# Tuning a helical minibinder against a DUF1849 protein

The starting design is a 63-residue minibinder of three helices, set against a DUF1849 domain-containing protein from Hyphomonadaceae. All structures and binding effects described here are computed predictions, not measurements.

Target sequence: MRNLLAASAAILMISGLNTAQADEGWPELFRTAVADFDGENQPHSYEMTVTRSTGDVLYSYAFDPSEDEPIQISDRSDDISEADLRQSLVEEDGDIWCDGMAERVLGDVELVSEDAETATFSFTPTAPPDADDMERLVIERTTGTMVIDKQSEQIRSFSYHLQESFKPVIVARVHAFDLQGACVASASGRAYLSELTIAIDVSAMGMRQTETTIQRVENVEAAL

Starting design: METEGEKALREFVEKFLPEYAGKEEKARKYAEDAIQLAGIGSIRNFILGVLISILIKKADEEQ

Computed backbone of the complex, before any changes:
Amino acid sequence: MRNLLAASAAILMISGLNTAQADEGWPELFRTAVADFDGENQPHSYEMTVTRSTGDVLYSYAFDPSEDEPIQISDRSDDISEADLRQSLVEEDGDIWCDGMAERVLGDVELVSEDAETATFSFTPTAPPDADDMERLVIERTTGTMVIDKQSEQIRSFSYHLQESFKPVIVARVHAFDLQGACVASASGRAYLSELTIAIDVSAMGMRQTETTIQRVENVEAAL
Amino acid sequence: METEGEKALREFVEKFLPEYAGKEEKARKYAEDAIQLAGIGSIRNFILGVLISILIKKADEEQ
């Protein structure tokens, strides 16, 4: 199973040839910031909290990869059973890092502003090869912005913004989609995604709904 | 007789969740879970869960 998935996913992305060709014309700072991490991949523990923008907690848990049971649920909404939440978290692998984003960038990258500490780039997002149709439809209609720290050469923040509303089917419309990520350096210097905000505004069959969730990662520590 | 909301829900599920086509109870469970677990679910689950929840509400009101 793993070898088949790795072989299928890795043929185009691990070879290095497509990666080098894909980023040939990118500014060096951008290419460095989105590249795969080339240091020692040390496991880390952390705490994850997901809330609505209203402040209501959907759930929170601790992840510790050194434990036989790495997920410890600490809070959850009354509407979410622990069993269902744990099942949804079964694939948690500790990948909280802001690097390795090159495969999510299509084509040209443009420097849009720069100061002494940061450079800001615009880019065209692309969905990963295994994305489903809805994720692909939304992502291909967004513009991306990335702020990169010049000294650390790491991503400081990024965002996707839906350019125009669209109808995925006749009876539904995606009016707005915005995604914002904030990255901070861990104690080892590697930047992790400390906050991810996703906001949508959609309608179908005459009913309209907005949702905003905020994911926060805290207490990131090297695991023993 | 399939209502307009039931048809919209069925066609939406067939298009975006084909593994649940013809499996209404599983599709309803997916939508309920995706809305409540939106932070786990990636962009896919967040958007699909909200849209399917709306379509379920419409179909149920028509019953």

Binder helix 3 lies along the target's strands, over a largely hydrophobic surface that includes F177, I198, I200 and V202. Helix 1 meets target M134 and V169, while helix 2 and the following loop reach target Y59, I80 and D84. Each candidate is made from, and compared with, the best design so far, called the working design. Substitutions always refer to the binder.

## 1. K29Q, R44P and I47L

K29 and R44 form salt bridges with target D84 and D132, respectively, and I47 rests on target M134, V138, F177 and I200. Under these substitutions, predicted affinity holds roughly steady, and the starting design stays. Both bridges disappear, while L47 keeps its contacts except F177. Neither bridge seems essential.

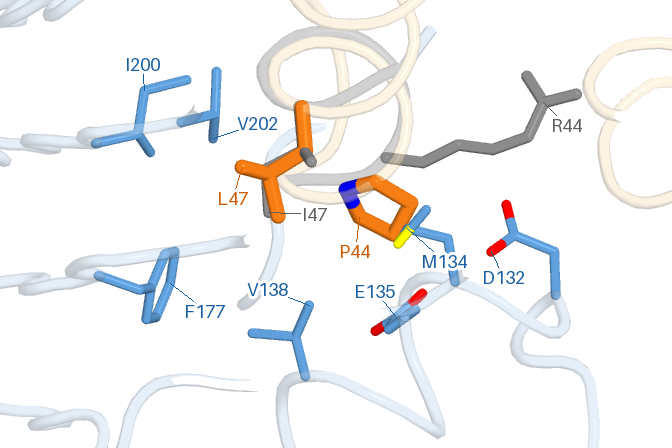
I47L and R44P near target D132, M134, V138 and I200, with old side chains gray, new ones orange and target residues blue. These views use one predicted model apiece and draw its polar contacts as dashes; the discussion ignores those that don't recur across predictions.

## 2. I47K, L48E and E61D

I47 and L48 both lean on target M134, and E61 grazes target M207. The computed binding call is a large loss. No reliable pose emerges, so new contacts cannot be read. Placing charges against a nonpolar surface is a plausible cause.

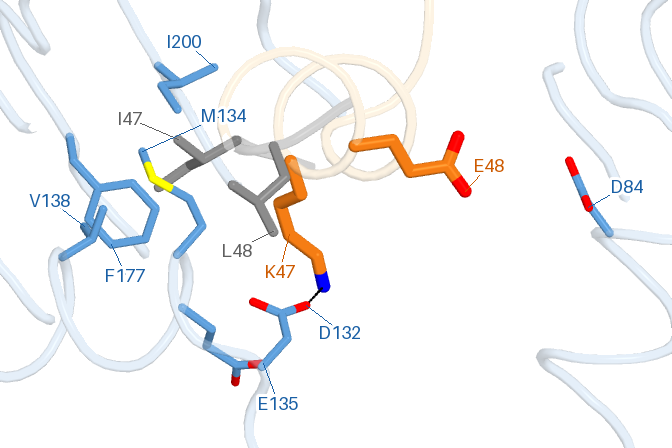
I47K and L48E near target M134, V138 and I200.

## 3. D33K and Q36N

D33 sits near the like charge of target D84, and Q36 touches target I80. The binder is predicted to bind much as before, and the working design stands. N36 adds a hydrogen bond to target R52. K33 pairs with D84, but K29 loses that partner, so one salt bridge appears merely to replace another.

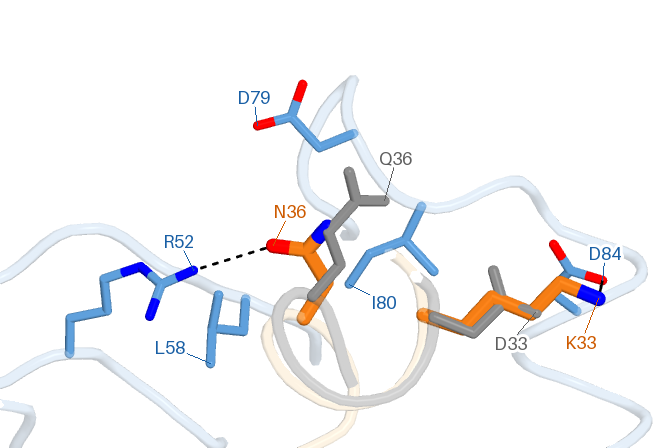
Q36N and D33K near target R52, I80 and D84.

## 4. L48Y and I54W

L48 touches target M134, and I54 lies against target A204 and M207. Predicted affinity falls sharply. Y48 keeps its contact and W54 hydrogen-bonds to the backbone of target M205, but the pose shifts, pulling binder F12 and K15 off the target. The rings may be too bulky for helix 3 to sit as before.

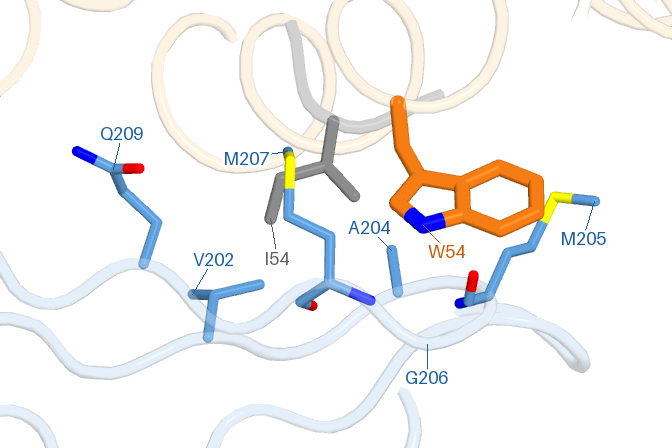
I54W near target A204, M205 and M207.

## 5. I43L and L55Y

I43 contacts target E135, I139, F177 and L179, while L55 meets target A204 and M205. The modelled call is a large loss. L43 gives up L179, Y55 reaches target V171, and helix 1 loosens from target P168 and V169. Tyrosine may crowd that loop, though either substitution could be responsible.

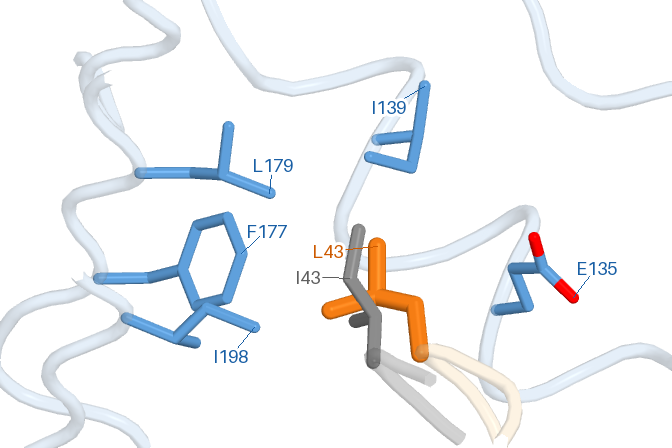
I43L near target I139, F177 and L179.

## 6. L37F, I40A and I43P

In the binder's loop, L37 touches target I80 and L85, and I40 touches target Y59. I43 sits by target F177 and L179. The binder is predicted to bind more avidly, and this candidate becomes the working design.

F37 spreads across target Y59, I80, D84, L85 and S88, with a backbone hydrogen bond to Y59. A40 makes little contact, and P43 rests on target F177 and I198. The ring probably fills space that leucine leaves open, and proline often suits the start of a helix, but their contributions cannot be separated.

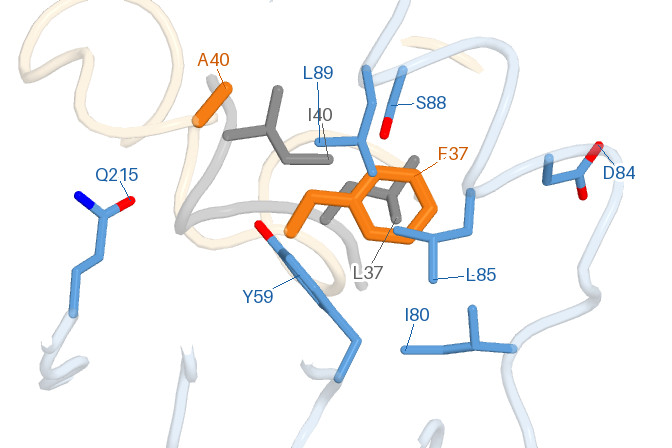
L37F and I40A near target Y59, I80, L85 and S88.

## 7. K29R and L48A

K29 pairs with target D84, and L48 covers target M134. Predicted affinity goes down. R29 finds no stable partner, and binder F37 loses its hydrogen bond. A48 still touches M134, but a methyl group presumably shields less of it.

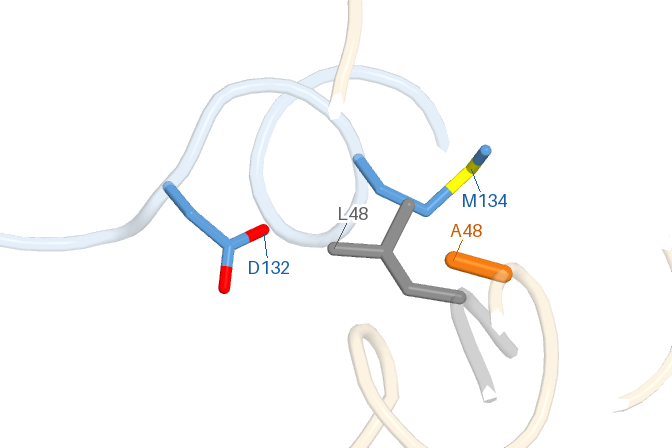
L48A near target D132 and M134.

## 8. F16V, Q36K and G41F

F16 nestles among target D133, M134, L137, P168 and V169. Q36 touches target I80, and G41 brushes target L196, I198 and Q215. The computed call is a loss. K36 hydrogen-bonds to the backbone of target D79 and F41 settles on L196 and Q215, but V16 only skims V169. Emptying the phenylalanine's site likely outweighs the additions.

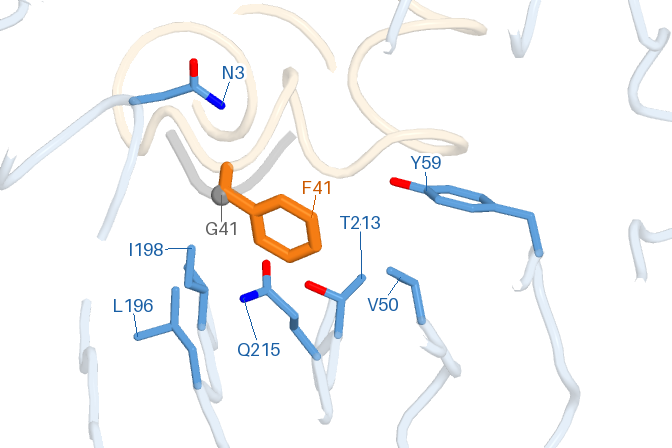
G41F near target L196, I198 and Q215.

## 9. F16I, L48R and K57R

F16 and L48 share target M134, while K57 lies along target M207. The binder is expected to bind far less avidly. R48 gains a salt bridge to target D132 and R57 a hydrogen bond to target Q209, yet I16 retains only M134. Again, new polar contacts seem a poor trade for aromatic packing.

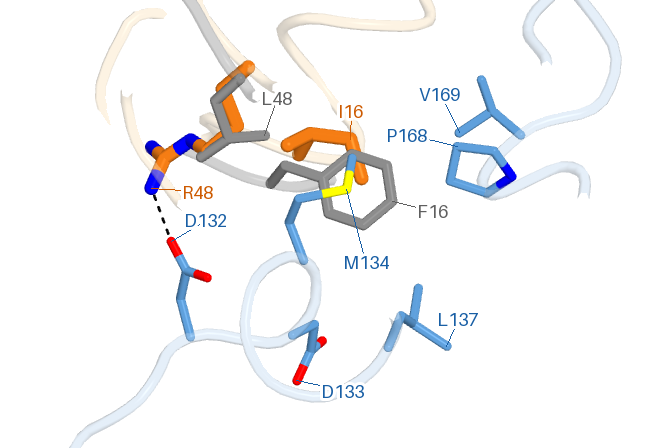
F16I and L48R near target D132, M134, L137 and V169.

## 10. A40G and F46V

A40 scarcely reaches target Q215, whereas F46 spans target I198, I200, E211 and T213. Modelled affinity drops. G40 makes only faint contacts, and V46 keeps just the isoleucines. Valine may be too short, and both new residues could make the backbone less stable.

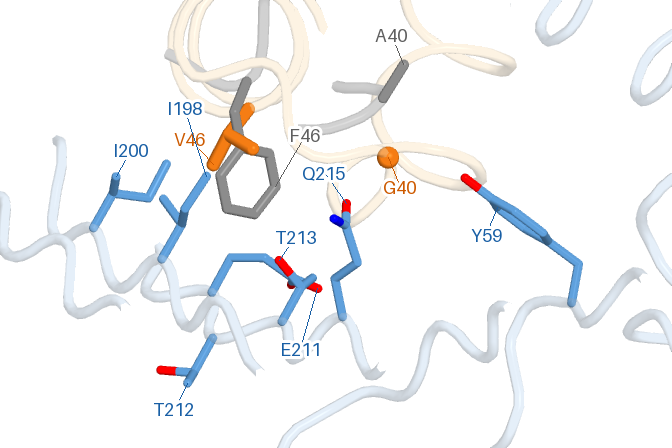
F46V and A40G near target I198, I200, E211 and Q215.

## 11. Q36D and L55Y

Q36 rests on target I80, and L55 on target A204 and M205. The predicted call is a large loss. D36 keeps I80, though it brings negative charge to an acidic region. Y55 again reaches target V171 as helix 1 loses contacts with target P168 and V169. This echo of candidate 5 makes tyrosine the likelier cause.

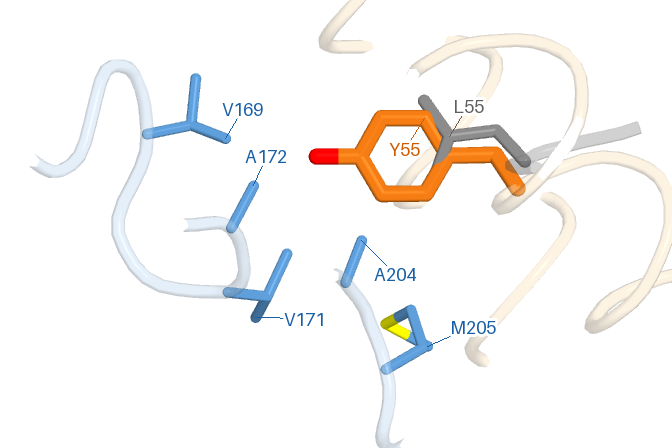
L55Y near target V169, V171, A204 and M205.

## 12. F16Y and F46A

F16 sits between target M134 and the P168–V169 loop, and F46 covers target I198, I200, E211 and T213. The binder is predicted to bind less avidly. Y16 preserves its packing and adds a hydrogen bond to the P168 backbone, while A46 hardly reaches the isoleucines. The gap at 46 is the more probable explanation.

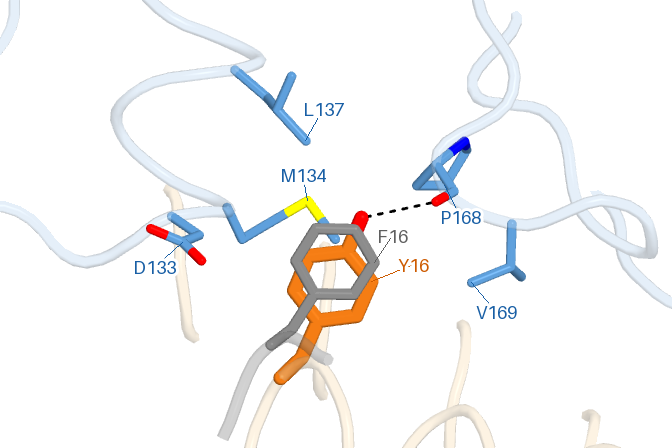
F16Y near target M134, L137, P168 and V169.

## 13. E6Q and F46L

E6 has no lasting contact with the target, while F46 lies across its strands at I198 and I200. Predicted affinity rises sharply, and both substitutions enter the working design.

Q6 also stays clear of the target. L46 holds target I198, I200 and E211, and binder Q36 gains a hydrogen bond to the backbone of target D79. Leucine may fit more easily than phenylalanine while reaching farther than valine or alanine, and E6Q removes a negative charge opposite an acidic target. The contacts alone do not explain so large a gain.

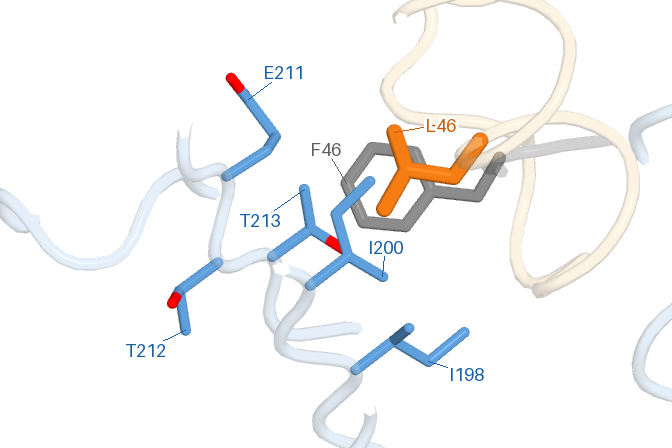
F46L near target I198, I200, E211 and T213.

## 14. G5A, K29R and A40S

G5 grazes target M205, K29 pairs with target D84, and A40 lightly touches target Y59 and Q215. The computed call is a loss. A5 packs against M205, R29 keeps the bridge, and S40 makes little contact. However, binder I35 and Q36 lose hydrogen bonds and P43 leaves target I198, hinting at a disturbed loop.

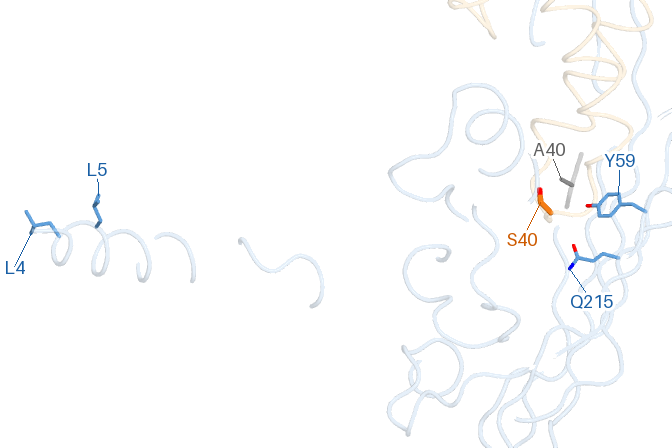
A40S near target Y59 and Q215.

## 15. F37L and L51D

F37 fills the site around target Y59, I80 and L85, and L51 sits on target V202. The binder is predicted to bind far less avidly. L37 gives up target D84 and S88, and D51 only brushes its mostly nonpolar neighbors. Stranding a carboxylate there is probably costly, and the smaller residue at 37 may add to the loss.

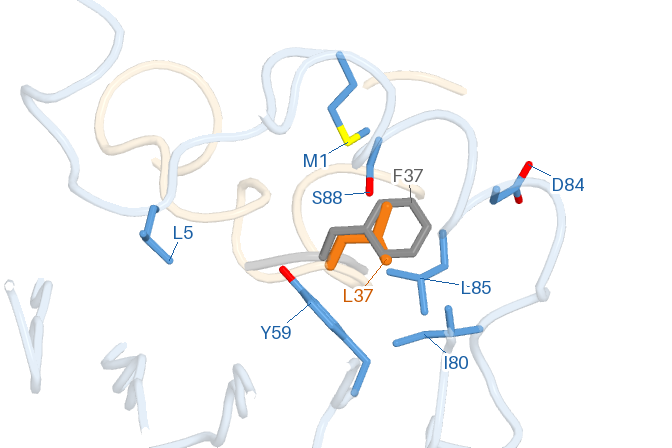
F37L near target Y59, I80, D84, L85 and S88.

## 16. A38L and K58V

A38 contacts target T213, and K58 contacts target M205. Predicted affinity goes up, and the working design takes both substitutions. L38 only grazes target S88, while binder L46 picks up T213. V58 touches both M205 and M207 of the target, and a nonpolar side chain plausibly suits these methionines better than lysine.

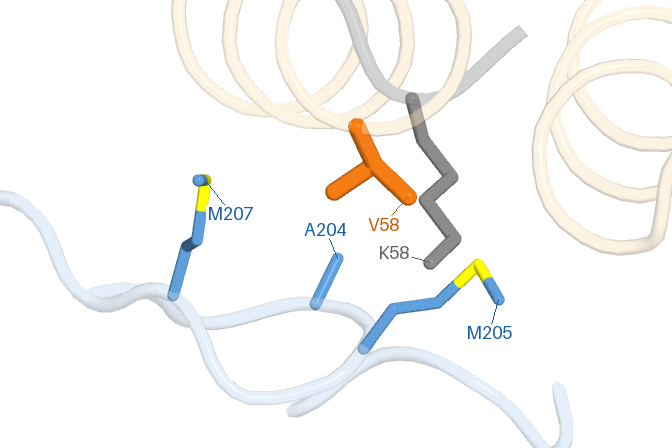
K58V near target A204, M205 and M207.

## What the target wants from a binder

The best design is candidate 16, which carries E6Q, L37F, A38L, I40A, I43P, F46L and K58V. It is predicted to bind far better than the starting design, and its interface is modelled with confidence.

Final design: METEGQKALREFVEKFLPEYAGKEEKARKYAEDAIQFLGAGSPRNLILGVLISILIKVADEEQ

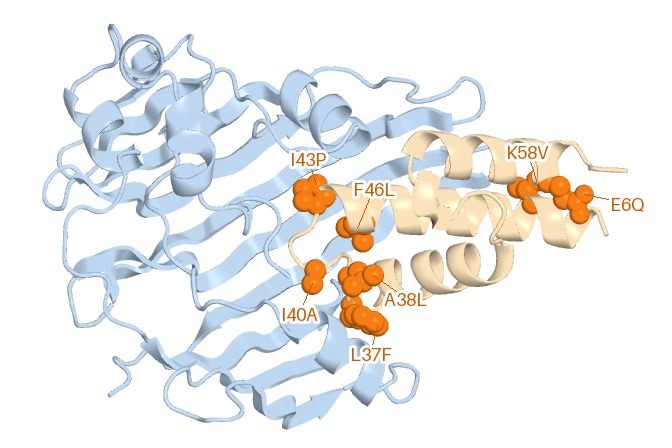
The final complex, with the target pale blue, the binder pale orange and side chains that differ from the start as orange spheres.

Because substitutions come in groups, each preference is an inference. The predictions favor an aliphatic face on binder helix 3: leucine at 46 over target I198 and I200, and nonpolar residues at 47, 48, 50, 51, 54, 55 and 58, running from target M134 past V202 to M207. They favor aromatic rings at binder 16, between target M134 and V169, and at 37, against target Y59, I80 and L85. Alanine at 40 and proline at 43 accompany the latter well.

The predictions disfavor charges at binder 47, 48 and 51, bulky rings at 48, 54 and 55, and smaller side chains at 16 or anything shorter than leucine at 46. Salt bridges at the rim appear negotiable, and added polar contacts do not seem to repay lost hydrophobic fit.